Engineer: The target is the DUF306 domain-containing protein from Aureimonas frigidaquae.

Target sequence: MALTLGLAAPLPALAQDGDTSGAAAPVGAWLVQTIEGAPTDAGVETTLVITPGGRASGTGGCNRFNAEAMIDGEQIHFGQAMATRMACQEAAMRQEAGFFAALSNITAWRVLEDGRLELTDAVGQAVLTLTRGQSA

Starting nanobody, numbered sequentially: QVKLQESGGGLVQPGESLTLSCAVSVRDFRIGRMGWYRQAPGKQREMVASINNFGYIRYLDSVKGRFTVSRDNTKNTVKLQMNSLKPEDTAIYYCNAPLLVGRKIYVYWGQGTQVTVSS

In silico complex, binder last:
């Protein structure tokens, strides 16, 4: 049926910002599925990249952000997010505000049996549920 | 050597108030999100109120408007003012504090203080 086009160009520079390819959780490039138990809006993407060097970055839904992401075993601490100040549609702005608030509530992490990442509070209640996003 | 010193629990009547206090016995260390968690018999421990090092506060919905958490970063103390107490607030209340030291996070829990609201 399908003919294979054997021409694949290598993707340059995919690993430029603190390579998370093949890294163990919570390091990785993640796509947020739920924020405080509520699913993200289908039209609004929220992403979180956690690097081994202890940084977090991505988009909250509208703006790009950066924060400290200090990891020690099953513990994690996010610093205050520093974000750009673009205006977007209301759904994106609401989701982003909820995401930045949720980051400040996180103290721990675990990986679910299906491979998703959960970022939790101190008693293991999920604050964010995430899937692997871009794996390069 | 880190200690969390909790105080302020007790037995009260419905509608009365208590103030819980927790002091962390360290200086010159970053302390992350501090807060109060409670466990009633037969239930899982749940977040009641917490406050991070930048002042962002989270409350359990059932205590909003009745409880107030505050934090003094110079004394490394977190307090919980509990007003309009109800029998369902009866639980052991625990203080939690994570210390951020270099690249390590050391999590401490207090031993708990009992709050009993007569039914």
């Amino acid at each position: 049926m399908a003919l294979t086009l054997g021409l694949a160009a290598p993707l340059p520079a995919l690993a430029q910002d603190g390579d998370t390819s093949g890294a163990a959780a919570p390091v990785g490039a993640w796509l947020v599925q739920t924020i405080e138990g509520a699913p993200t809006d289908a039209g609004v993407e929220t992403t979180l990249v956690i690097t081994p060097g202890g940084r977090a970055s991505g988009t909250g839904g509208c703006n790009r952000f950066n924060a400290e992401a200090m990891i020690d075993g099953e513990q994690i601490h996010f610093g205050q997010a520093m974000a750009t100040r673009m205006a977007c549609q209301e759904a994106a702005m609401r989701q982003e505000a909820g995401f930045f608030a949720a980051l400040s509530n996180i103290t721990a992490w675990r990986v679910l049996e299906d491979g998703r990442l959960e970022l939790t509070d101190a008693v293991g209640q999920a604050v964010l549920t995430l899937t692997r996003g871009q794996s390069a | 050597q880190v200690k969390l010193q909790e105080s302020g629990g007790g037995l009260v009547q419905p509608g009365e108030s208590l103030t819980l206090s927790c002091a962390v016995s360290v200086r010159d260390f970053r302390i992350g999100r501090m807060g109060w968690y409670r466990q009633a018999p037969g239930k899982q421990r749940e977040m009641v109120a917490s406050i991070n090092n930048f002042g962002y506060i989270r409350y359990l919905d059932s205590v909003k408007g009745r409880f107030t958490v505050s934090r003094d970063n110079t004394k490394n103390t977190v307090k919980l003012q509990m007003n309009s107490l109800k029998p369902e607030d009866t639980a052991i209340y625990y203080c939690n504090a994570p210390l951020l030291v270099g690249r390590k996070i050391y999590v401490y829990w207090g031993q708990g203080t009992q709050v009993t609201v007569s039914s």

Analyst: All structures here, and all verdicts on binding, come from computation rather than measurement.

Engineer: What does N to E at position 96 of the binder's CDR3 do?

Analyst: It ranks far worse, so the starting design stays. N96 only grazes the target's A122, and the variant has no reliable placement. A negative charge may be unwelcome beside that loop, which includes D121.

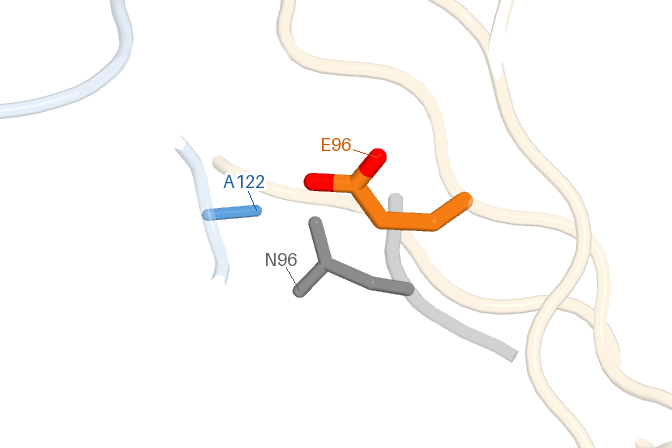
N to E at position 96 near target A122, with the old side chain gray, the new one orange and target residues blue. Here and below, any dashes link polar atoms that lie close in one sampled model; the text goes by what most predictions agree on, which may be fewer bonds.

Engineer: And R to I at position 33, in CDR1?

Analyst: That is predicted to stabilize the complex and becomes the best design so far. Arginine hydrogen-bonds to target N105 and the S104 backbone, whereas isoleucine rests against N105 and T107. The binder's S50 now hydrogen-bonds to N105 and its Y56 reaches target A101, so a compact nonpolar residue may let its neighbors settle onto this helix.

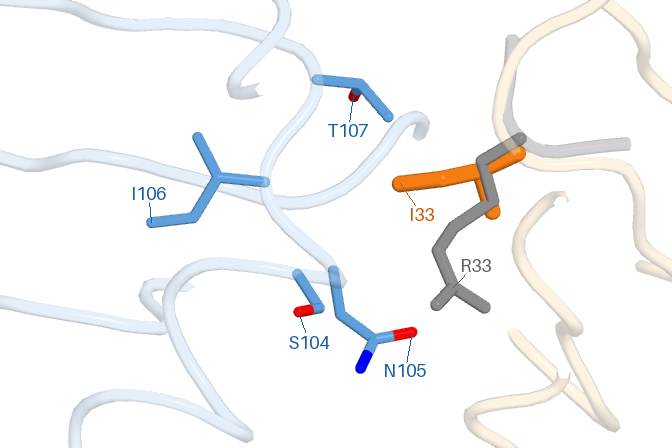
R to I at position 33, with target S104 through T107.

Engineer: How about F to Q at position 54 with L to F at position 100?

Analyst: The pair ranks worse and is dropped. Position 54, in CDR2, still meets target Q80, and position 100, in CDR3, still meets M70 and H77. Nearby contacts rearrange, with binder I105 exchanging target I76 for H77, but neither mutation can be singled out.

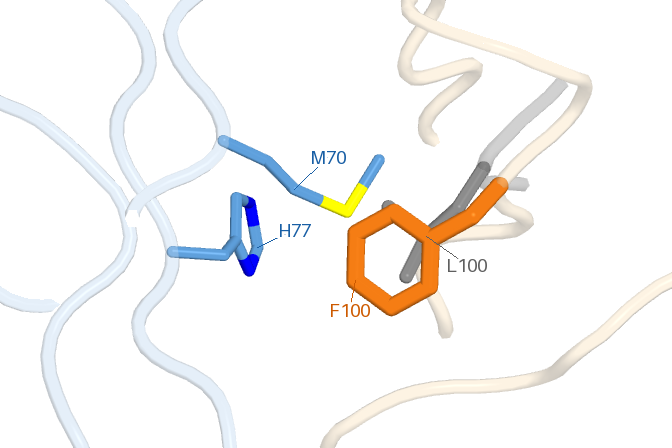
L to F at position 100, with target M70 and H77.

Engineer: What if those become F to E at position 54 and L to I at position 100?

Analyst: Substantial destabilization is predicted. Both positions keep their partners, while binder Y56 and K104 lose packing against target S104 and D72, respectively. The added charge or the different branching could be responsible.

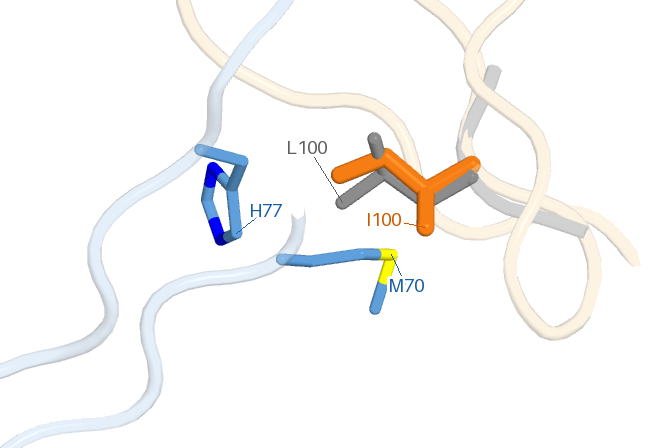
L to I at position 100, with target M70 and H77.

Engineer: Take I to F at position 33 and Y to P at position 56.

Analyst: This variant ranks much worse and yields no dependable pose. Phenylalanine may crowd target N105 and T107, while proline removes the CDR2 ring lying on A101, S104 and N105 and constrains the backbone.

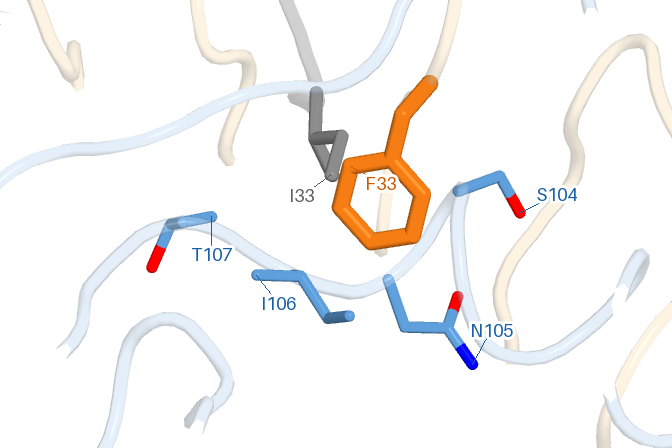
I to F at position 33, with target S104 through T107.

Engineer: What about N to I at position 53, in CDR2?

Analyst: It ranks worse. Neither residue touches the target consistently. Binder N52 gains a hydrogen bond to target S104 and binder I33 loses T107, suggesting an indirect effect without really explaining it.

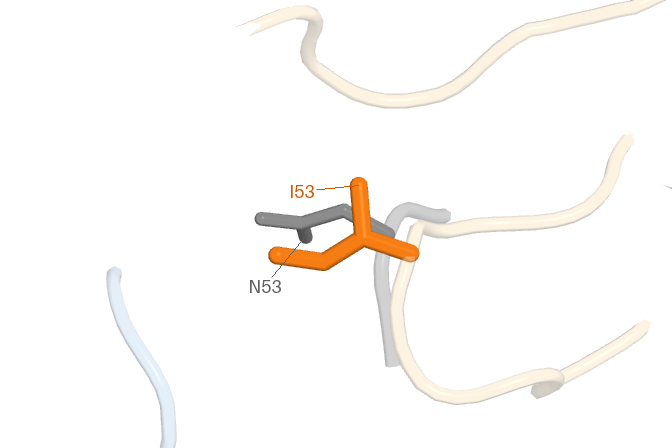
N to I at position 53, with no target residue close enough to draw.

Engineer: And I to S at position 33?

Analyst: Serine is predicted to destabilize the complex. It hydrogen-bonds to the target's S104 backbone but gives up packing on N105 and T107. Arginine makes that bond too, so nonpolar contact seems more valuable here.

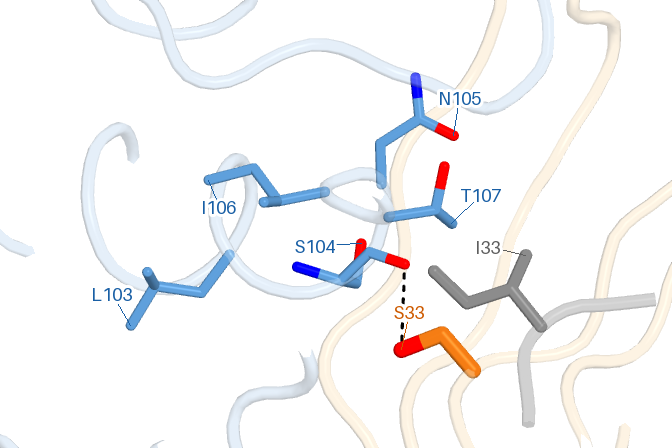
I to S at position 33, with target L103 through T107.

Engineer: How does Y to M at position 56 fare?

Analyst: The ranking is essentially unchanged, and tyrosine stays. Methionine keeps target A101 and S104 but not N105, and binder R58 loses its salt bridge to target D121. A flexible hydrophobic chain can apparently replace the ring.

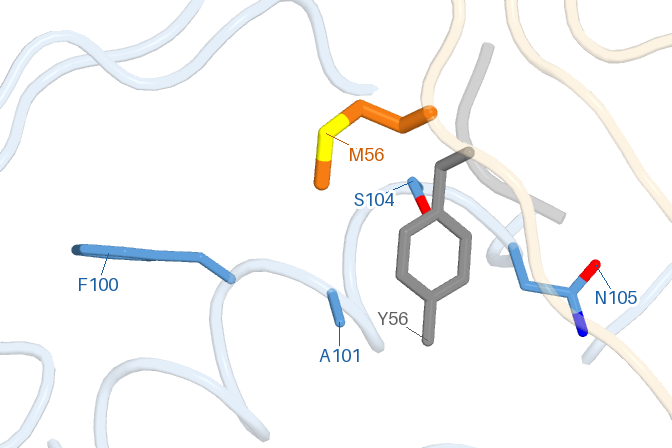
Y to M at position 56, with target F100, A101, S104 and N105.

Engineer: What follows from L to Q at position 100 plus R to V at position 103?

Analyst: A far worse ranking, with no trustworthy placement. Binder R103 only skims target M70, I71 and D72, while L100 sits against M70 and H77. Making that contact polar is a plausible cause, though losing a positive charge near D72 could also matter.

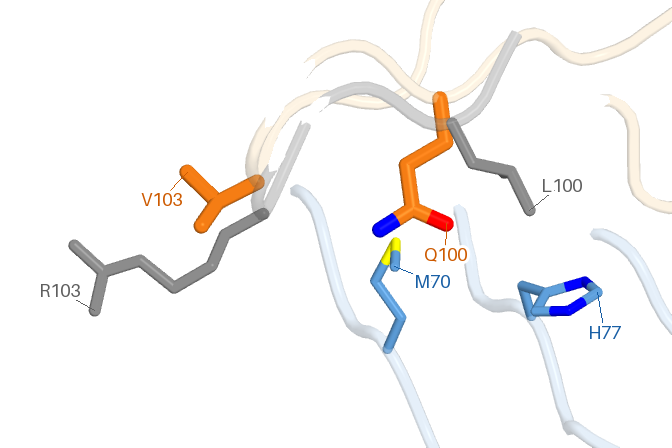
L to Q at position 100 and R to V at position 103, overlaid on the earlier pose with target M70 and H77.

Engineer: And R to Q at position 58, in CDR2?

Analyst: This is predicted to destabilize the complex severely, leaving the pose uncertain. Arginine forms salt bridges with target E36 and D121 and lies against N105. Neutral glutamine cannot form salt bridges, suggesting that this acidic patch needs a positive partner.

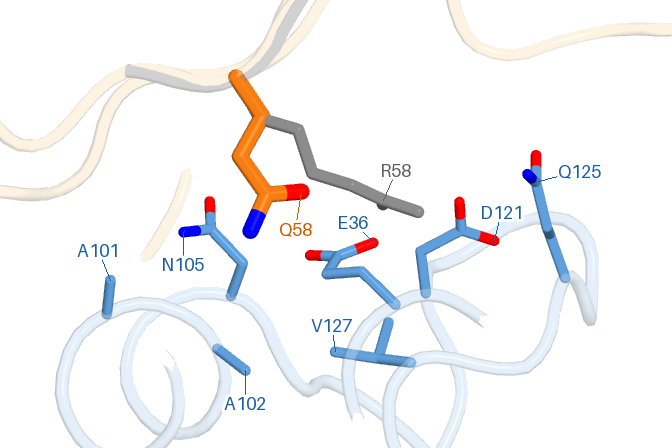
R to Q at position 58, overlaid on the earlier pose with target residues including E36, N105 and D121.

Engineer: Consider R to Q at position 30 with Y to K at position 56.

Analyst: Together they rank far worse and give no convincing pose. The first removes a CDR1 salt bridge to target E68, and the second puts a charge where tyrosine covers the helix. Their effects cannot be separated.

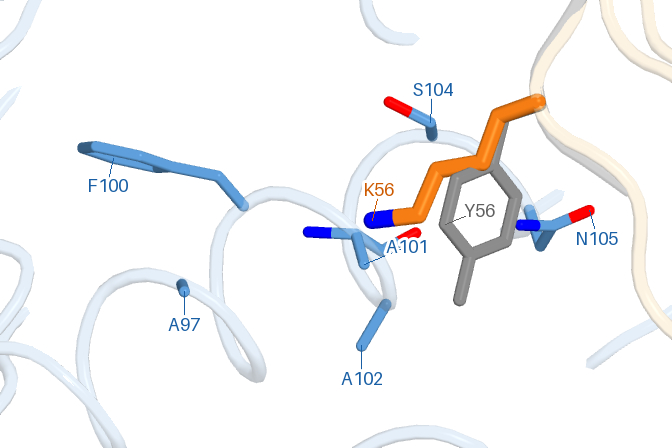
Y to K at position 56, overlaid on the earlier pose with target residues including A101, S104 and N105.

Engineer: What about I to V at position 33 and R to I at position 58?

Analyst: The predicted destabilization is large, and no firm placement emerges. Valine shortens the side chain facing target N105 and T107, and isoleucine cannot pair with E36 or D121. Since replacing R58 alone is so costly, valine may be blameless.

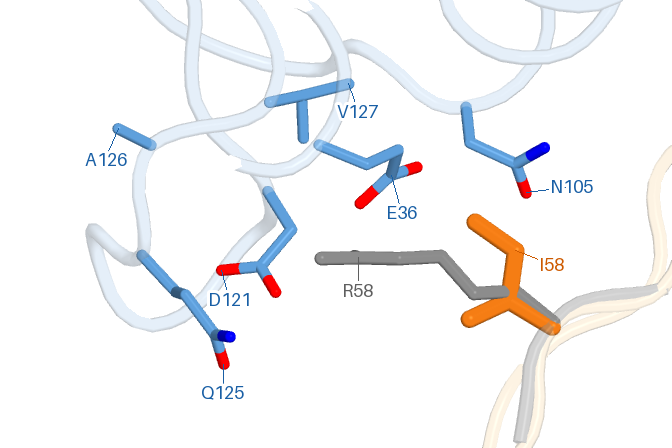
R to I at position 58, overlaid on the earlier pose with target residues including E36, N105 and D121.

Engineer: And L to H at position 100?

Analyst: Histidine ranks far worse, without a credible pose. This isolates the position and suggests that target M70 and H77 prefer leucine's nonpolar surface to a polar ring.

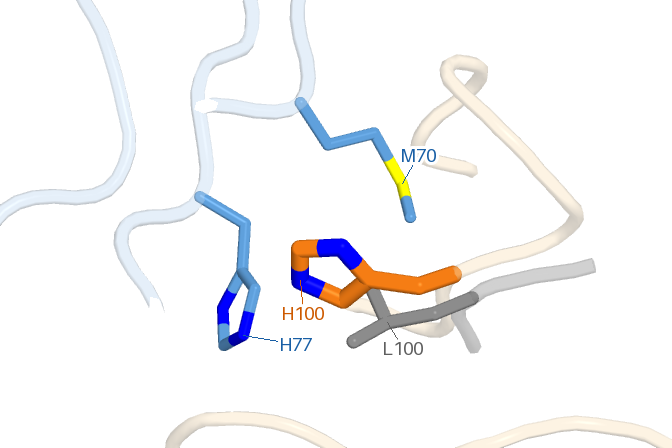
L to H at position 100, overlaid on the earlier pose with target M70 and H77.

Engineer: What happens with K to I at position 104 and I to H at position 105?

Analyst: The complex is predicted to be strongly destabilized, and its arrangement is unresolved. In CDR3, K104 forms a salt bridge with target D72, while I105 nestles among M70, D72, Q75 and I76 and makes a backbone hydrogen bond to D72. Losing either the charge or the hydrophobic fit could loosen this hold on the strands.

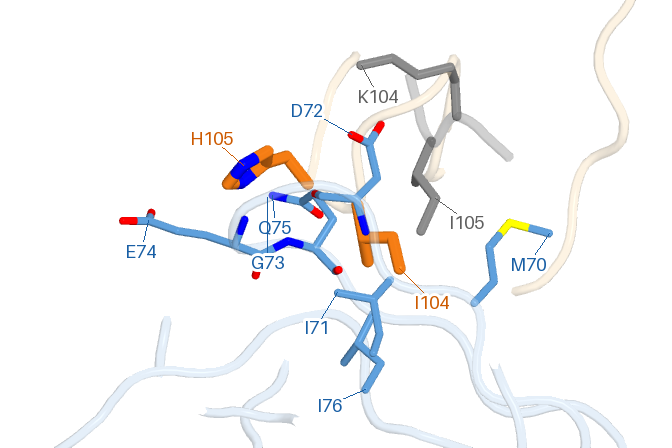
K to I at position 104 and I to H at position 105, overlaid on the earlier pose with target M70 through I76.

Engineer: How about F to Y at position 54 with P to V at position 98?

Analyst: This ranks better, and both join I33 in the best design so far. Tyrosine keeps target Q80 and adds G79, while valine in CDR3 brushes T107, where proline has no lasting contact. Binder I33 moves from T107 to H77, framework Y37 hydrogen-bonds to the target's A122 backbone, and the bridge from binder R30 to E68 disappears. Either mutation could drive the gain.

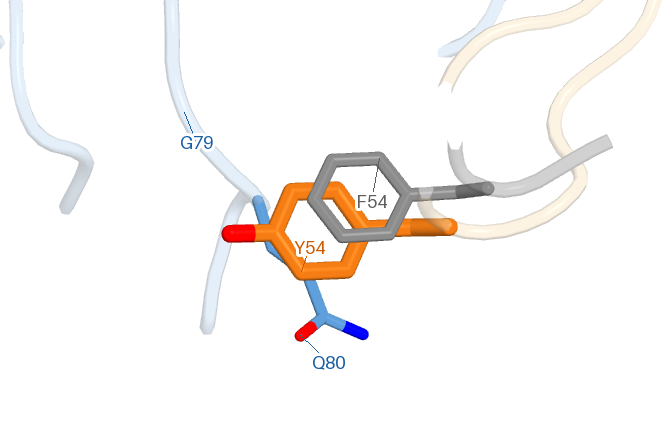
F to Y at position 54, with target G79 and Q80.

Engineer: And N to A at position 52 with V to R at position 101?

Analyst: They are predicted to stabilize the complex, and both carry forward. In CDR2, N52 hydrogen-bonds to the target's S104 backbone. Alanine instead packs against S104, and both it and binder I51 make backbone hydrogen bonds to N105, perhaps because a smaller residue allows a closer approach. Position 101, in CDR3, has no persistent contact either way, but may still contribute.

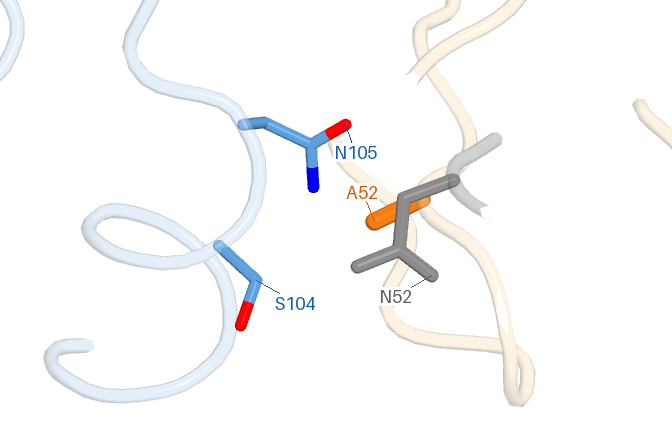
N to A at position 52, with target S104 and N105.

Engineer: What about A to L at position 52 and V to Y at position 107?

Analyst: That ranks far worse and is discarded. Leucine reaches target G79 and Q80, and the CDR3 tyrosine turns glancing contacts into packing on Q75 and T107, with a hydrogen bond to the T107 backbone. However, binder positions 50, 51 and 52 all lose their hydrogen bonds to N105. The added bulk may push CDR2 off the helix.

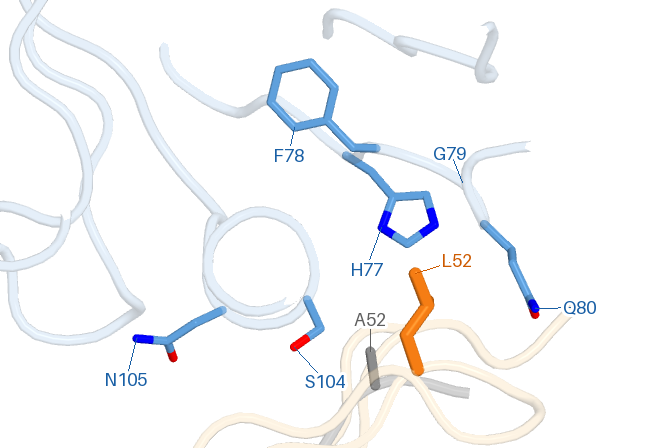
A to L at position 52, with target H77 through Q80, S104 and N105.

Engineer: Which design is best overall?

Analyst: The one carrying I33, A52, Y54, V98 and R101. It ranks far better than the start, with a confidently predicted interface.

Final sequence: QVKLQESGGGLVQPGESLTLSCAVSVRDFRIGIMGWYRQAPGKQREMVASIANYGYIRYLDSVKGRFTVSRDNTKNTVKLQMNSLKPEDTAIYYCNAVLLRGRKIYVYWGQGTQVTVSS

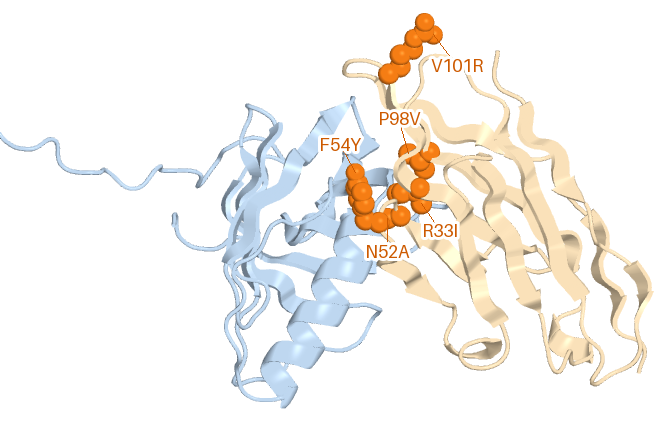
The final complex, with the target pale blue, the binder pale orange and the mutated side chains as orange spheres.

Engineer: What does this target want from a binder?

Analyst: The predictions favor a close fit around the target's S104 and N105: isoleucine at binder position 33, hydrogen bonds from positions 50 to 52, probably a small residue at 52, and tyrosine or methionine at 56. They favor arginine at 58 facing target E36 and, less certainly, an aromatic at 54 against Q80.

On the target's strands, they favor binder L100 against H77, with K104 and I105 holding the region around D72, though those two change only together. Framework Y37, R45 and W109 cover the target's A122 and V123 loop, but remain untested.

They disfavor glutamate at binder position 96, serine at 33, histidine at 100, loss of the charge at 58, and extra bulk that gains contacts at the expense of the hydrogen bonds to target N105.